The target is a metallopeptidase family protein from a Nocardioidaceae bacterium, possibly a single domain of it: MLPGPLSPDARAAGPTSREEFDELVLSLVDRLGGRLEAELADVEFGTEDVPQVPTDWIDEPVPFGSHVRAGNRTPARIVLFRRPIEARTNTRLERAALVNEVLVEHIADLLGRDPAEIDP

The starting design is a 69-residue minibinder: SSSYNYYVIYELLLEVYRNGKLVGVFHVRADEDAELDDIYDAILSFYEDDPEYYKVEVVGVERIFKRRR

A model of the two together, with the target as the first chain:
């Protein structure tokens, strides 16, 4: 049961919801990177359908994203979680707003800056 | 648009079960050309018994965007 790009859901001509989510995230990453090119040059961005939380994390809250700081040989990385974000949002505009907010929060934390400095 | 400047690397988390018990955990990095069956075969090659005794489950898939040159 490997959904995603290695095992397409259907033979439909249009993109899957996963592909649409990834495109949305990439578009917002590119917009923020246009203003923060040097600061984000060594940060990796990605997505995952569901967060991998400890077994005893069944109550809440389910995160919308996570990040890992850079190590000696590993870049900093921000990952957004598709299903929690899609469950919280009903329109494309709402989804873009939430994705942008999650990106800004994690970027701000990684860079040690106020979120308003990331996306005024 | 922006996606033309990126390709995706998949980071898979797989669990291997025998008789309902977890017997292995694997982190596998794969590109878009990878076949899931090849990944399963490689994982199952670590075990001496018949592959039919094992169940391999993908429990996580991170899609990491990499910039093209």

The site combines a target strand, E44 to E48, with a helix carrying D22, L26 and D30. It is largely acidic, though R18, R77 and R82 add positive charge. The binder's third strand pairs with the target strand through backbone hydrogen bonds from R63 to target T47 and from F65 to target F45. All structures and binding effects here are computed, and none was measured.

Mutations are always in the binder. Each mutant is made from, and compared with, the parent sequence, meaning the best design so far.

Does E11D/V58N compromise predicted binding relative to the parent sequence? Yes, it does. On the first strand, D11 keeps the salt bridge that E11 makes with target R77. On the third, N58 loses a marginal contact with target M1, while binder Y6 lets go of target D30. Asparagine suits strands less well than valine, which may contribute, but neither mutation is tested alone.

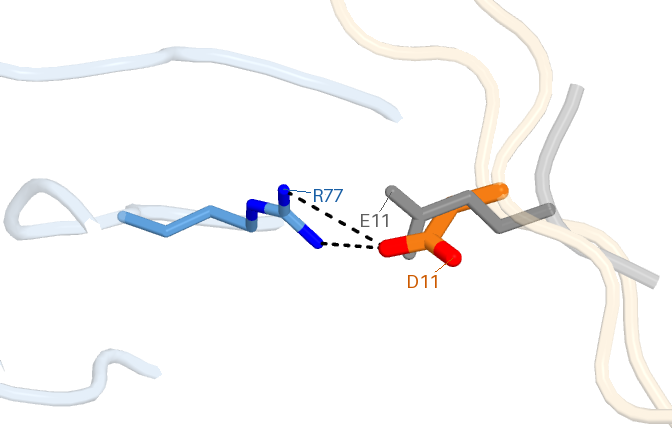
E11D beside target R77, with the old side chain in gray, the new one in orange and target residues in blue. These views use one predicted model apiece and draw its polar contacts as dashes; the description keeps to bonds found in a majority of the models.

Which bin does E35I/G60S fall into: stronger binder, weaker binder or no change? Stronger binder, by prediction. Loop position 35 has no steady target contact before or after. G60 only grazes target E48 and Q52, whereas S60 rests against Q52, and binder S2 gains contact with target L26 and S27. A small polar side chain plausibly suits this polar spot, though the credit belongs to the pair. Both mutations enter the parent sequence.

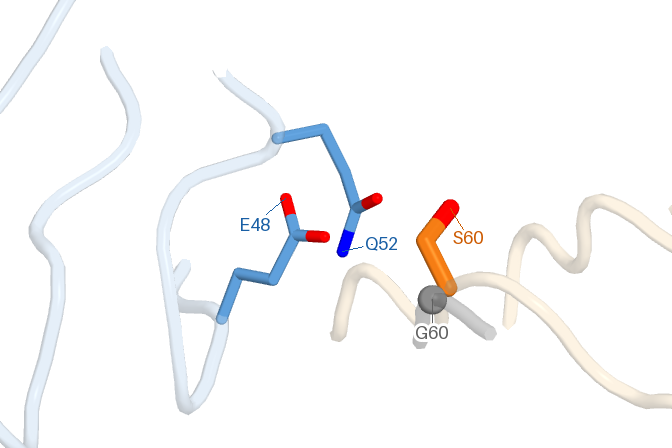
G60S with target E48 and Q52.

With S2V/I64F, would you expect a stronger or weaker binder? Weaker, in the model. V2, in the N-terminal loop, gives up serine's hydrogen bonds to the target helix. I64 lies against target E44 and R77; F64 also reaches F45 and G46, but the binder shifts and Y6 loses its hydrogen bond to target D30. The ring may be too bulky for the paired strands.

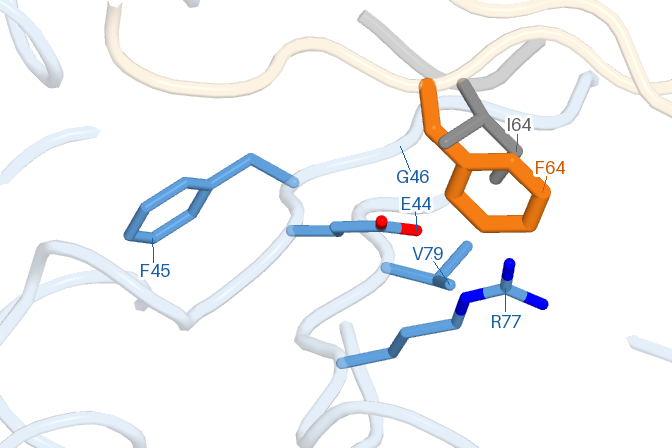
I64F with target E44, F45, G46, R77 and V79.

Does S60D/R63Q compromise modelled binding? Yes. R63 forms salt bridges with target D22 and D49, and neutral Q63 replaces them with a hydrogen bond and packing at D22. D60 leaves target Q52 and puts a negative charge near target E48. Both mutations seem a poorer match for an acidic surface.

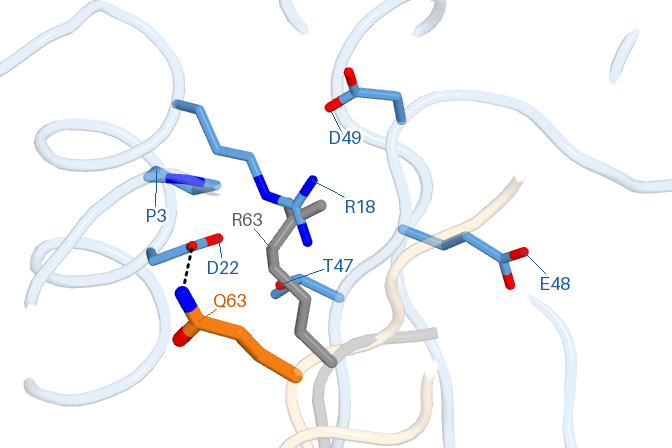
R63Q with target residues including R18, D22, T47 and D49.

Is V61E/R63K predicted to be stronger, weaker or unchanged? Weaker. E61, like the valine before it, only brushes the target. K63 keeps the positive charge and the bridge to target D22, but loses the bridge to D49 and the side-chain hydrogen bond to T47. Arginine's broad guanidinium group can probably serve more partners than lysine's single amino group.

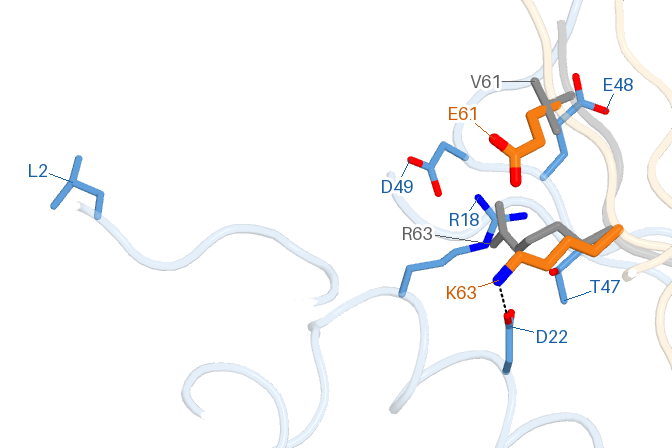
V61E/R63K with target residues including R18, D22, T47 and D49.

Would you call E32Q/R63I a stronger or weaker binder? Weaker, as computed. Loop position 32 makes no steady contact either way. I63 keeps the backbone pairing and still lies against target R18, but cannot form salt bridges. Removing the like-charge clash of R63 with target R18 and R82 apparently does not repay that loss.

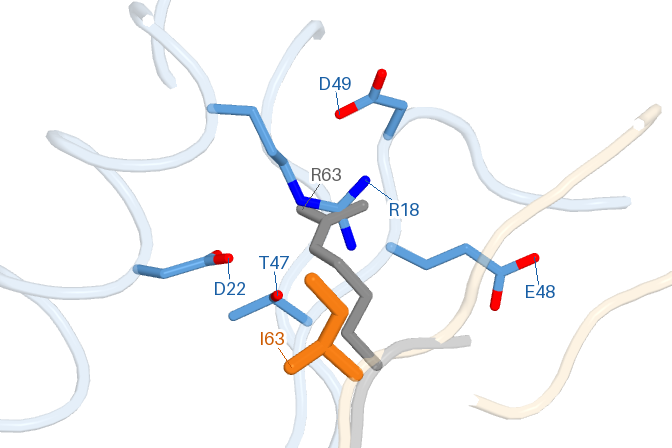
R63I with target R18, D22, T47, E48 and D49.

Does N5R/R63Y cost any predicted binding? Yes, it does. Loop residue 5 only skims target D30, even as arginine. Y63 behaves like isoleucine, keeping the backbone pairing and the contact with target R18 but neither salt bridge. As with Q63 and I63, binder S2 also loses its hold on the target helix.

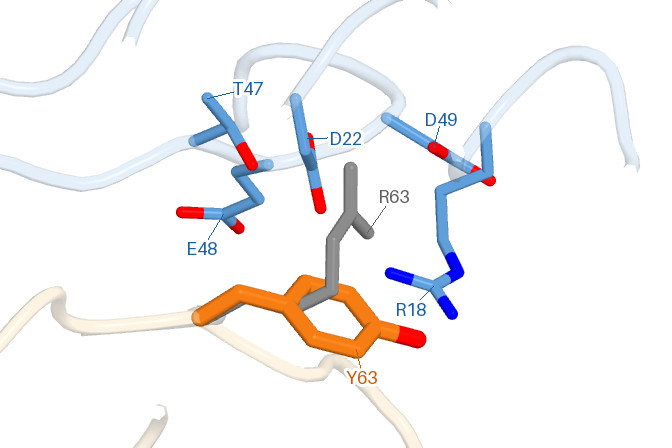
R63Y with target R18, D22, T47, E48 and D49.

Where does V58L/E62K belong: stronger, weaker or no change? Stronger, according to the prediction. Position 58 has no steady contact in either form. E62 bridges to target R77 but sits against the like-charged target E48, and K62 trades that arrangement for a salt bridge with E48. Turning repulsion into attraction is the likely benefit, although L58 may contribute. Both mutations are carried forward.

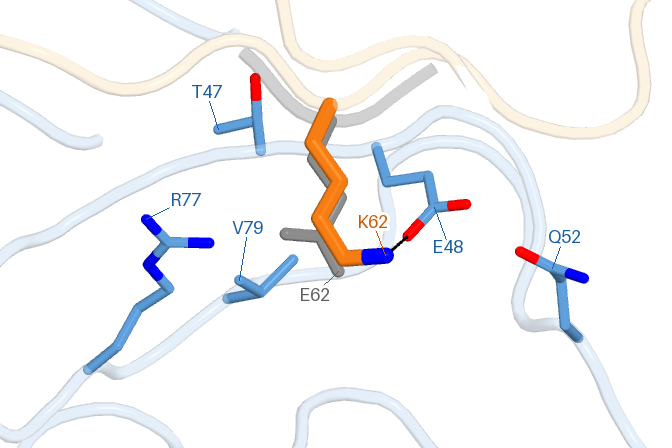
E62K with target T47, E48, Q52, R77 and V79.

If V59K/I64F is made, is the result expected to be stronger or weaker? Much weaker. K59 loses valine's faint contact with target Q52. F64 again spreads onto target F45 and G46, and again the binder shifts, breaking the hydrogen bonds from Y6 to target D30 and from S60 to target E48. The repeated pattern points toward the ring.

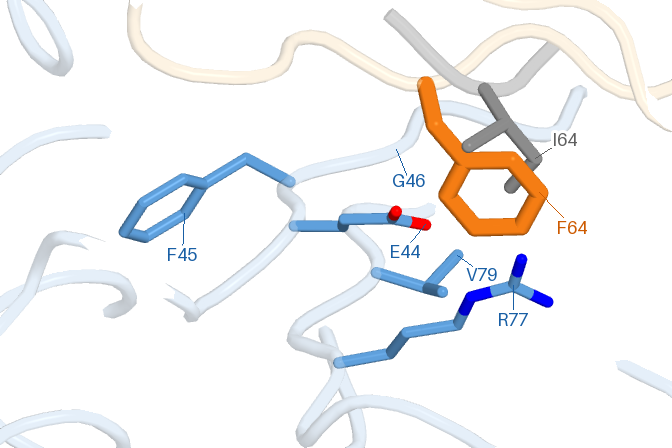
I64F with target E44, F45, G46, R77 and V79.

Does S2P/S60G compromise computed binding? No, it roughly matches the parent sequence, which stays in place. P2 still lies on target L26 and S27, without serine's hydrogen bond to D30. G60 gives up a hydrogen bond to target E48 and most contact with Q52. Either these contacts are worth little or the two mutations offset each other.

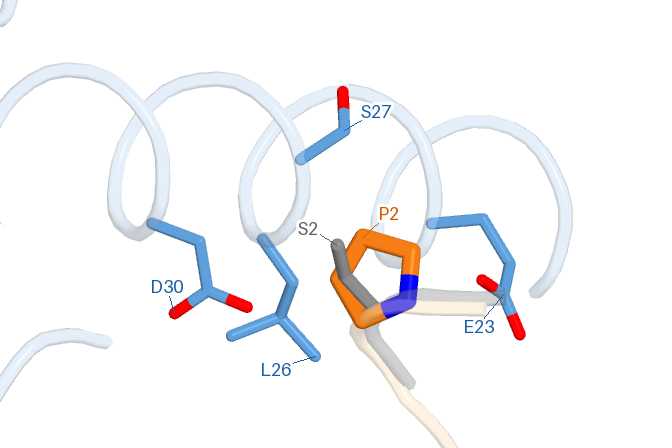
S2P with target E23, L26, S27 and D30.

How would you sort A34W/I64W: stronger, weaker or unchanged? Far weaker, in the prediction. In its loop, W34 loses alanine's slight contact with target L6. W64 leaves target E44 and extends over F45, G46 and V79, while the binder moves and Y6 loses its hydrogen bond to target D30. Touching more residues seems no help when it displaces the rest of the interface.

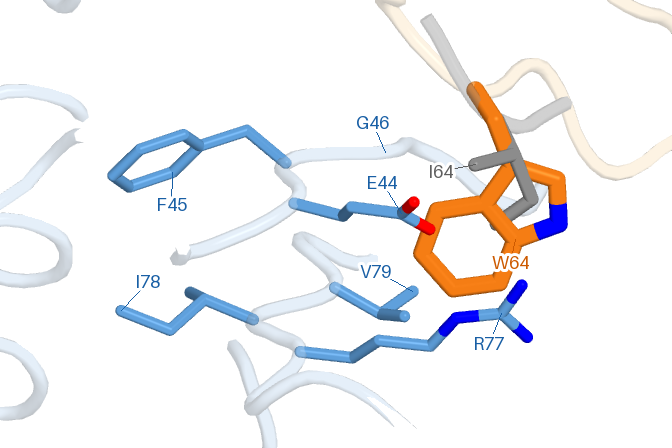
I64W with target residues including E44, G46, R77 and V79.

Would Y6F/R67H give a stronger or weaker binder? The model says weaker. F6 still packs against target L26 but lacks the hydroxyl that bonds to target D30. H67, on the third strand, loses arginine's salt bridge to that same aspartate. D30 thus loses two partners at once, a likely cost that cannot be divided between the mutations.

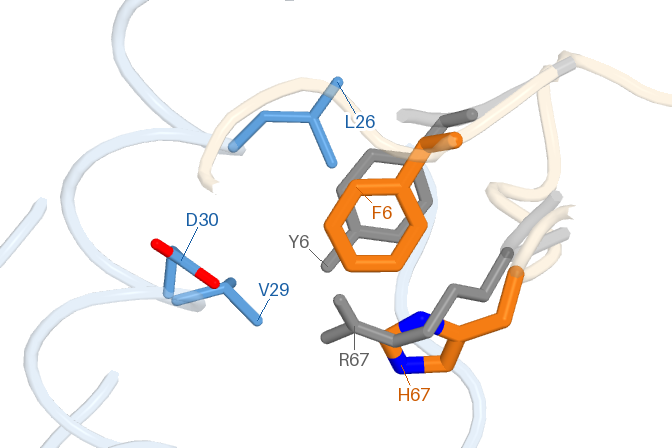
Y6F/R67H with target L26, V29 and D30.

Does Y10I/K66N compromise predicted binding? Yes. Y10, on the first strand, rests on target L6 and hydrogen bonds to the backbone of target G4, and the shorter I10 does neither. N66 loses lysine's salt bridge with target E44. The binder shifts, perhaps because two separate anchors are gone.

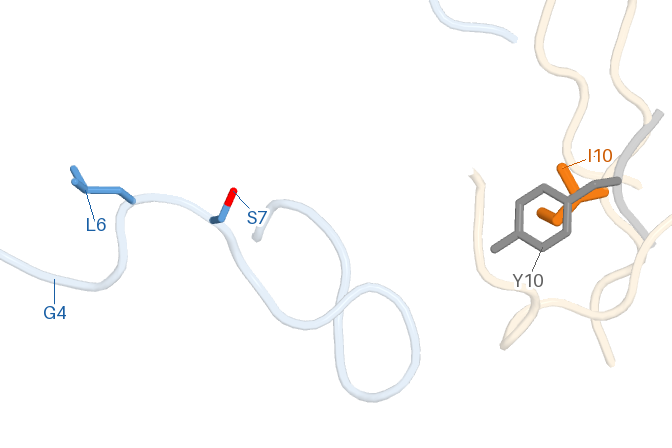
Y10I with target G4, L6 and S7.

Is L36I/V59Q modelled as stronger, weaker or no change? Essentially no change, so the parent sequence stays. Helix residue 36 swaps a glancing contact with target L6 for similar ones with P3 and G4. Q59 gains a backbone hydrogen bond to target Q52, while binder S60 loses its bond to target E48. These small exchanges may cancel.

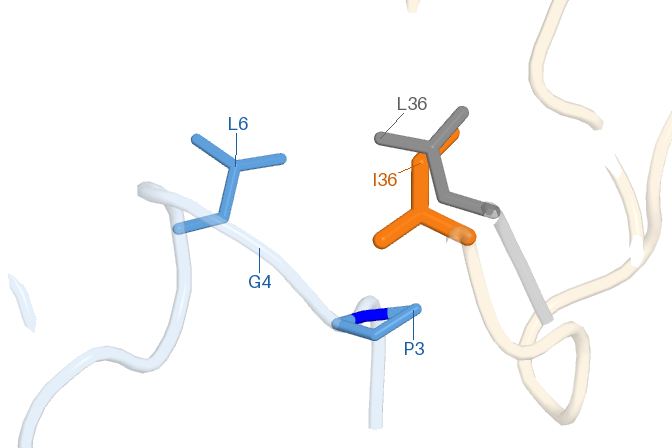
L36I with target P3, G4 and L6.

Do you expect S3W/I64R to bind more strongly or more weakly? Much more weakly, by prediction. W3 adds packing on target L26 and S27. R64 gains a salt bridge with target E48 but brings positive charge up against target R77. Binder E11 loses its bridge to R77, and Y6 its hydrogen bond to target D30. A long, charged residue probably fits poorly here, though W3 may share the blame.

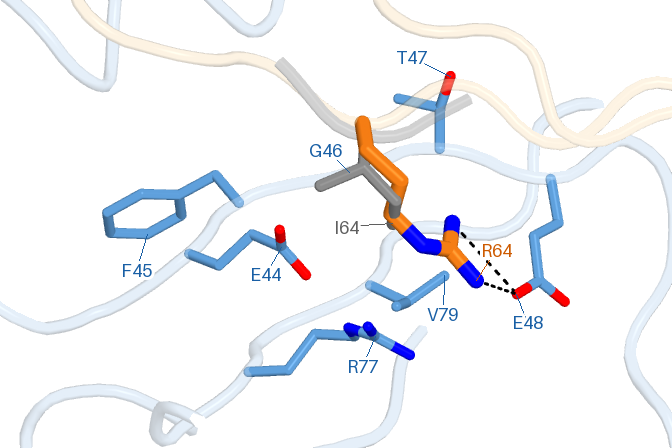
I64R with target residues including E44, E48 and R77.

Does L13M/F65D compromise modelled binding? Yes, severely, and the complex cannot be placed with confidence, so the new contacts are unknown. L13 has no steady target contact in the parent sequence. F65 lies between the target's helix and strand, against D22, L26, F45, G46 and T47. Aspartate would remove that hydrophobic packing and put a negative charge near D22, making it the likelier cause.

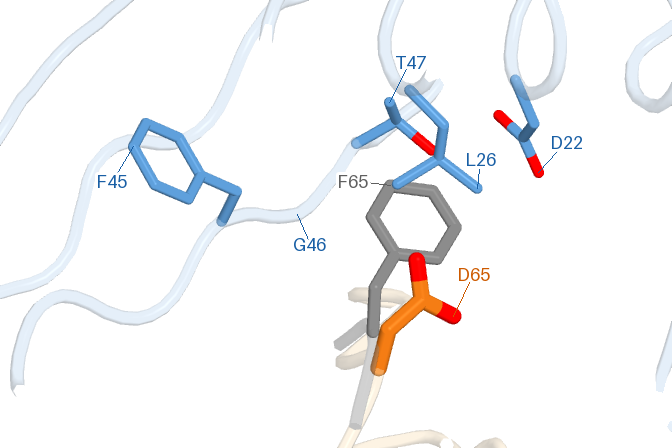
F65D laid onto the parent sequence's pose, with target D22, L26, F45, G46 and T47.

Which bin fits S2V/S3L: stronger, weaker or no change? Stronger, as predicted. V2 loses serine's hydrogen bond to target D30 but packs against E23, L26 and S27. Where S3 only grazes target L26, L3 rests on D22 and E23. Nonpolar side chains may cover this helix better, including the carbon stems of its acidic residues. The result also suggests that I64F was the main liability in S2V/I64F. Both mutations join the parent sequence.

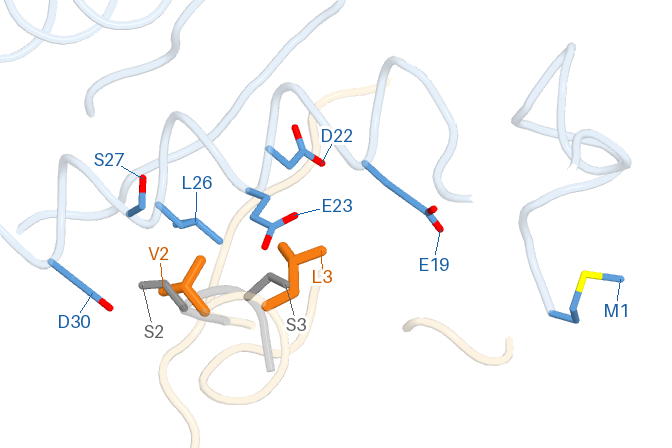
S2V/S3L with target residues including D22, E23, L26, S27 and D30.

Would F46R/I64F make the binder stronger or weaker? Far weaker, in the computation. Binder position 46, in the helix, has no steady target contact, though replacing its phenylalanine could disturb the fold. F64 adds contact with target G46 and the pose moves again, taking V2 off target E23 and L3 off target D22. Every mutant with a ring at 64 shifts, whatever mutation accompanies it.

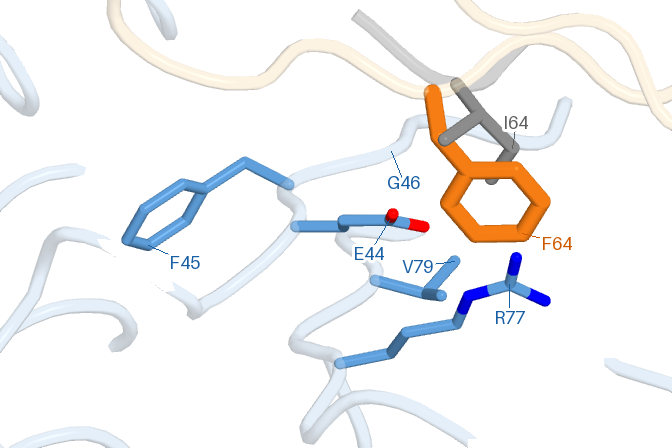
I64F with target E44, F45, G46, R77 and V79.

Does D31G/V59K compromise predicted binding? No, it is comparable to the parent sequence, which is retained. G31 drops a marginal loop contact with target L2, and K59 makes a backbone hydrogen bond to target Q52. Lysine appears tolerated here, which further implicates I64F in the result for V59K/I64F.

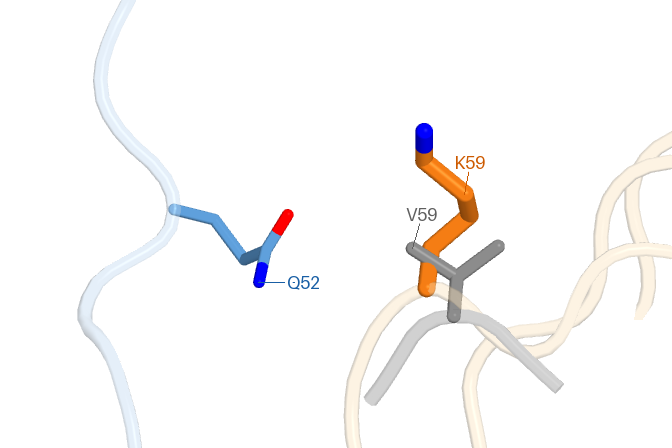
V59K with target Q52.

The best design overall carries S2V/S3L/E35I/V58L/G60S/E62K. It has a confidently modelled interface and is predicted to bind far better than the starting design: SVLYNYYVIYELLLEVYRNGKLVGVFHVRADEDAILDDIYDAILSFYEDDPEYYKVELVSVKRIFKRRR

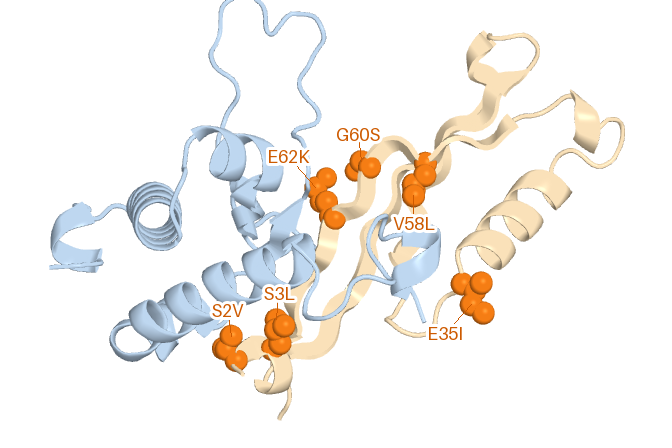
The final complex, with the target in pale blue, the binder in pale orange and side chains that differ from the start as orange spheres.

The predictions favor a binder that pairs with the target strand and places its charges carefully, though each lesson is inferred from paired mutations. Binder positions 62 to 66 form the center: lysine at 62 for target E48, arginine at 63 for D22, D49 and T47, a compact hydrophobic isoleucine at 64, phenylalanine at 65 between helix and strand, and lysine at 66 for E44.

Around that center, they favor nonpolar residues at binder positions 2 and 3 against the target helix, Y6 and R67 facing target D30, Y10 against the target's N-terminal segment, and E11 opposite target R77. Position 59 looks tolerant, and 60 accepts serine or glycine. The changes to avoid are aromatic rings or arginine at 64, replacements for R63, and acidic residues at 60, 62 or 65, where they approach the target's own negative charges.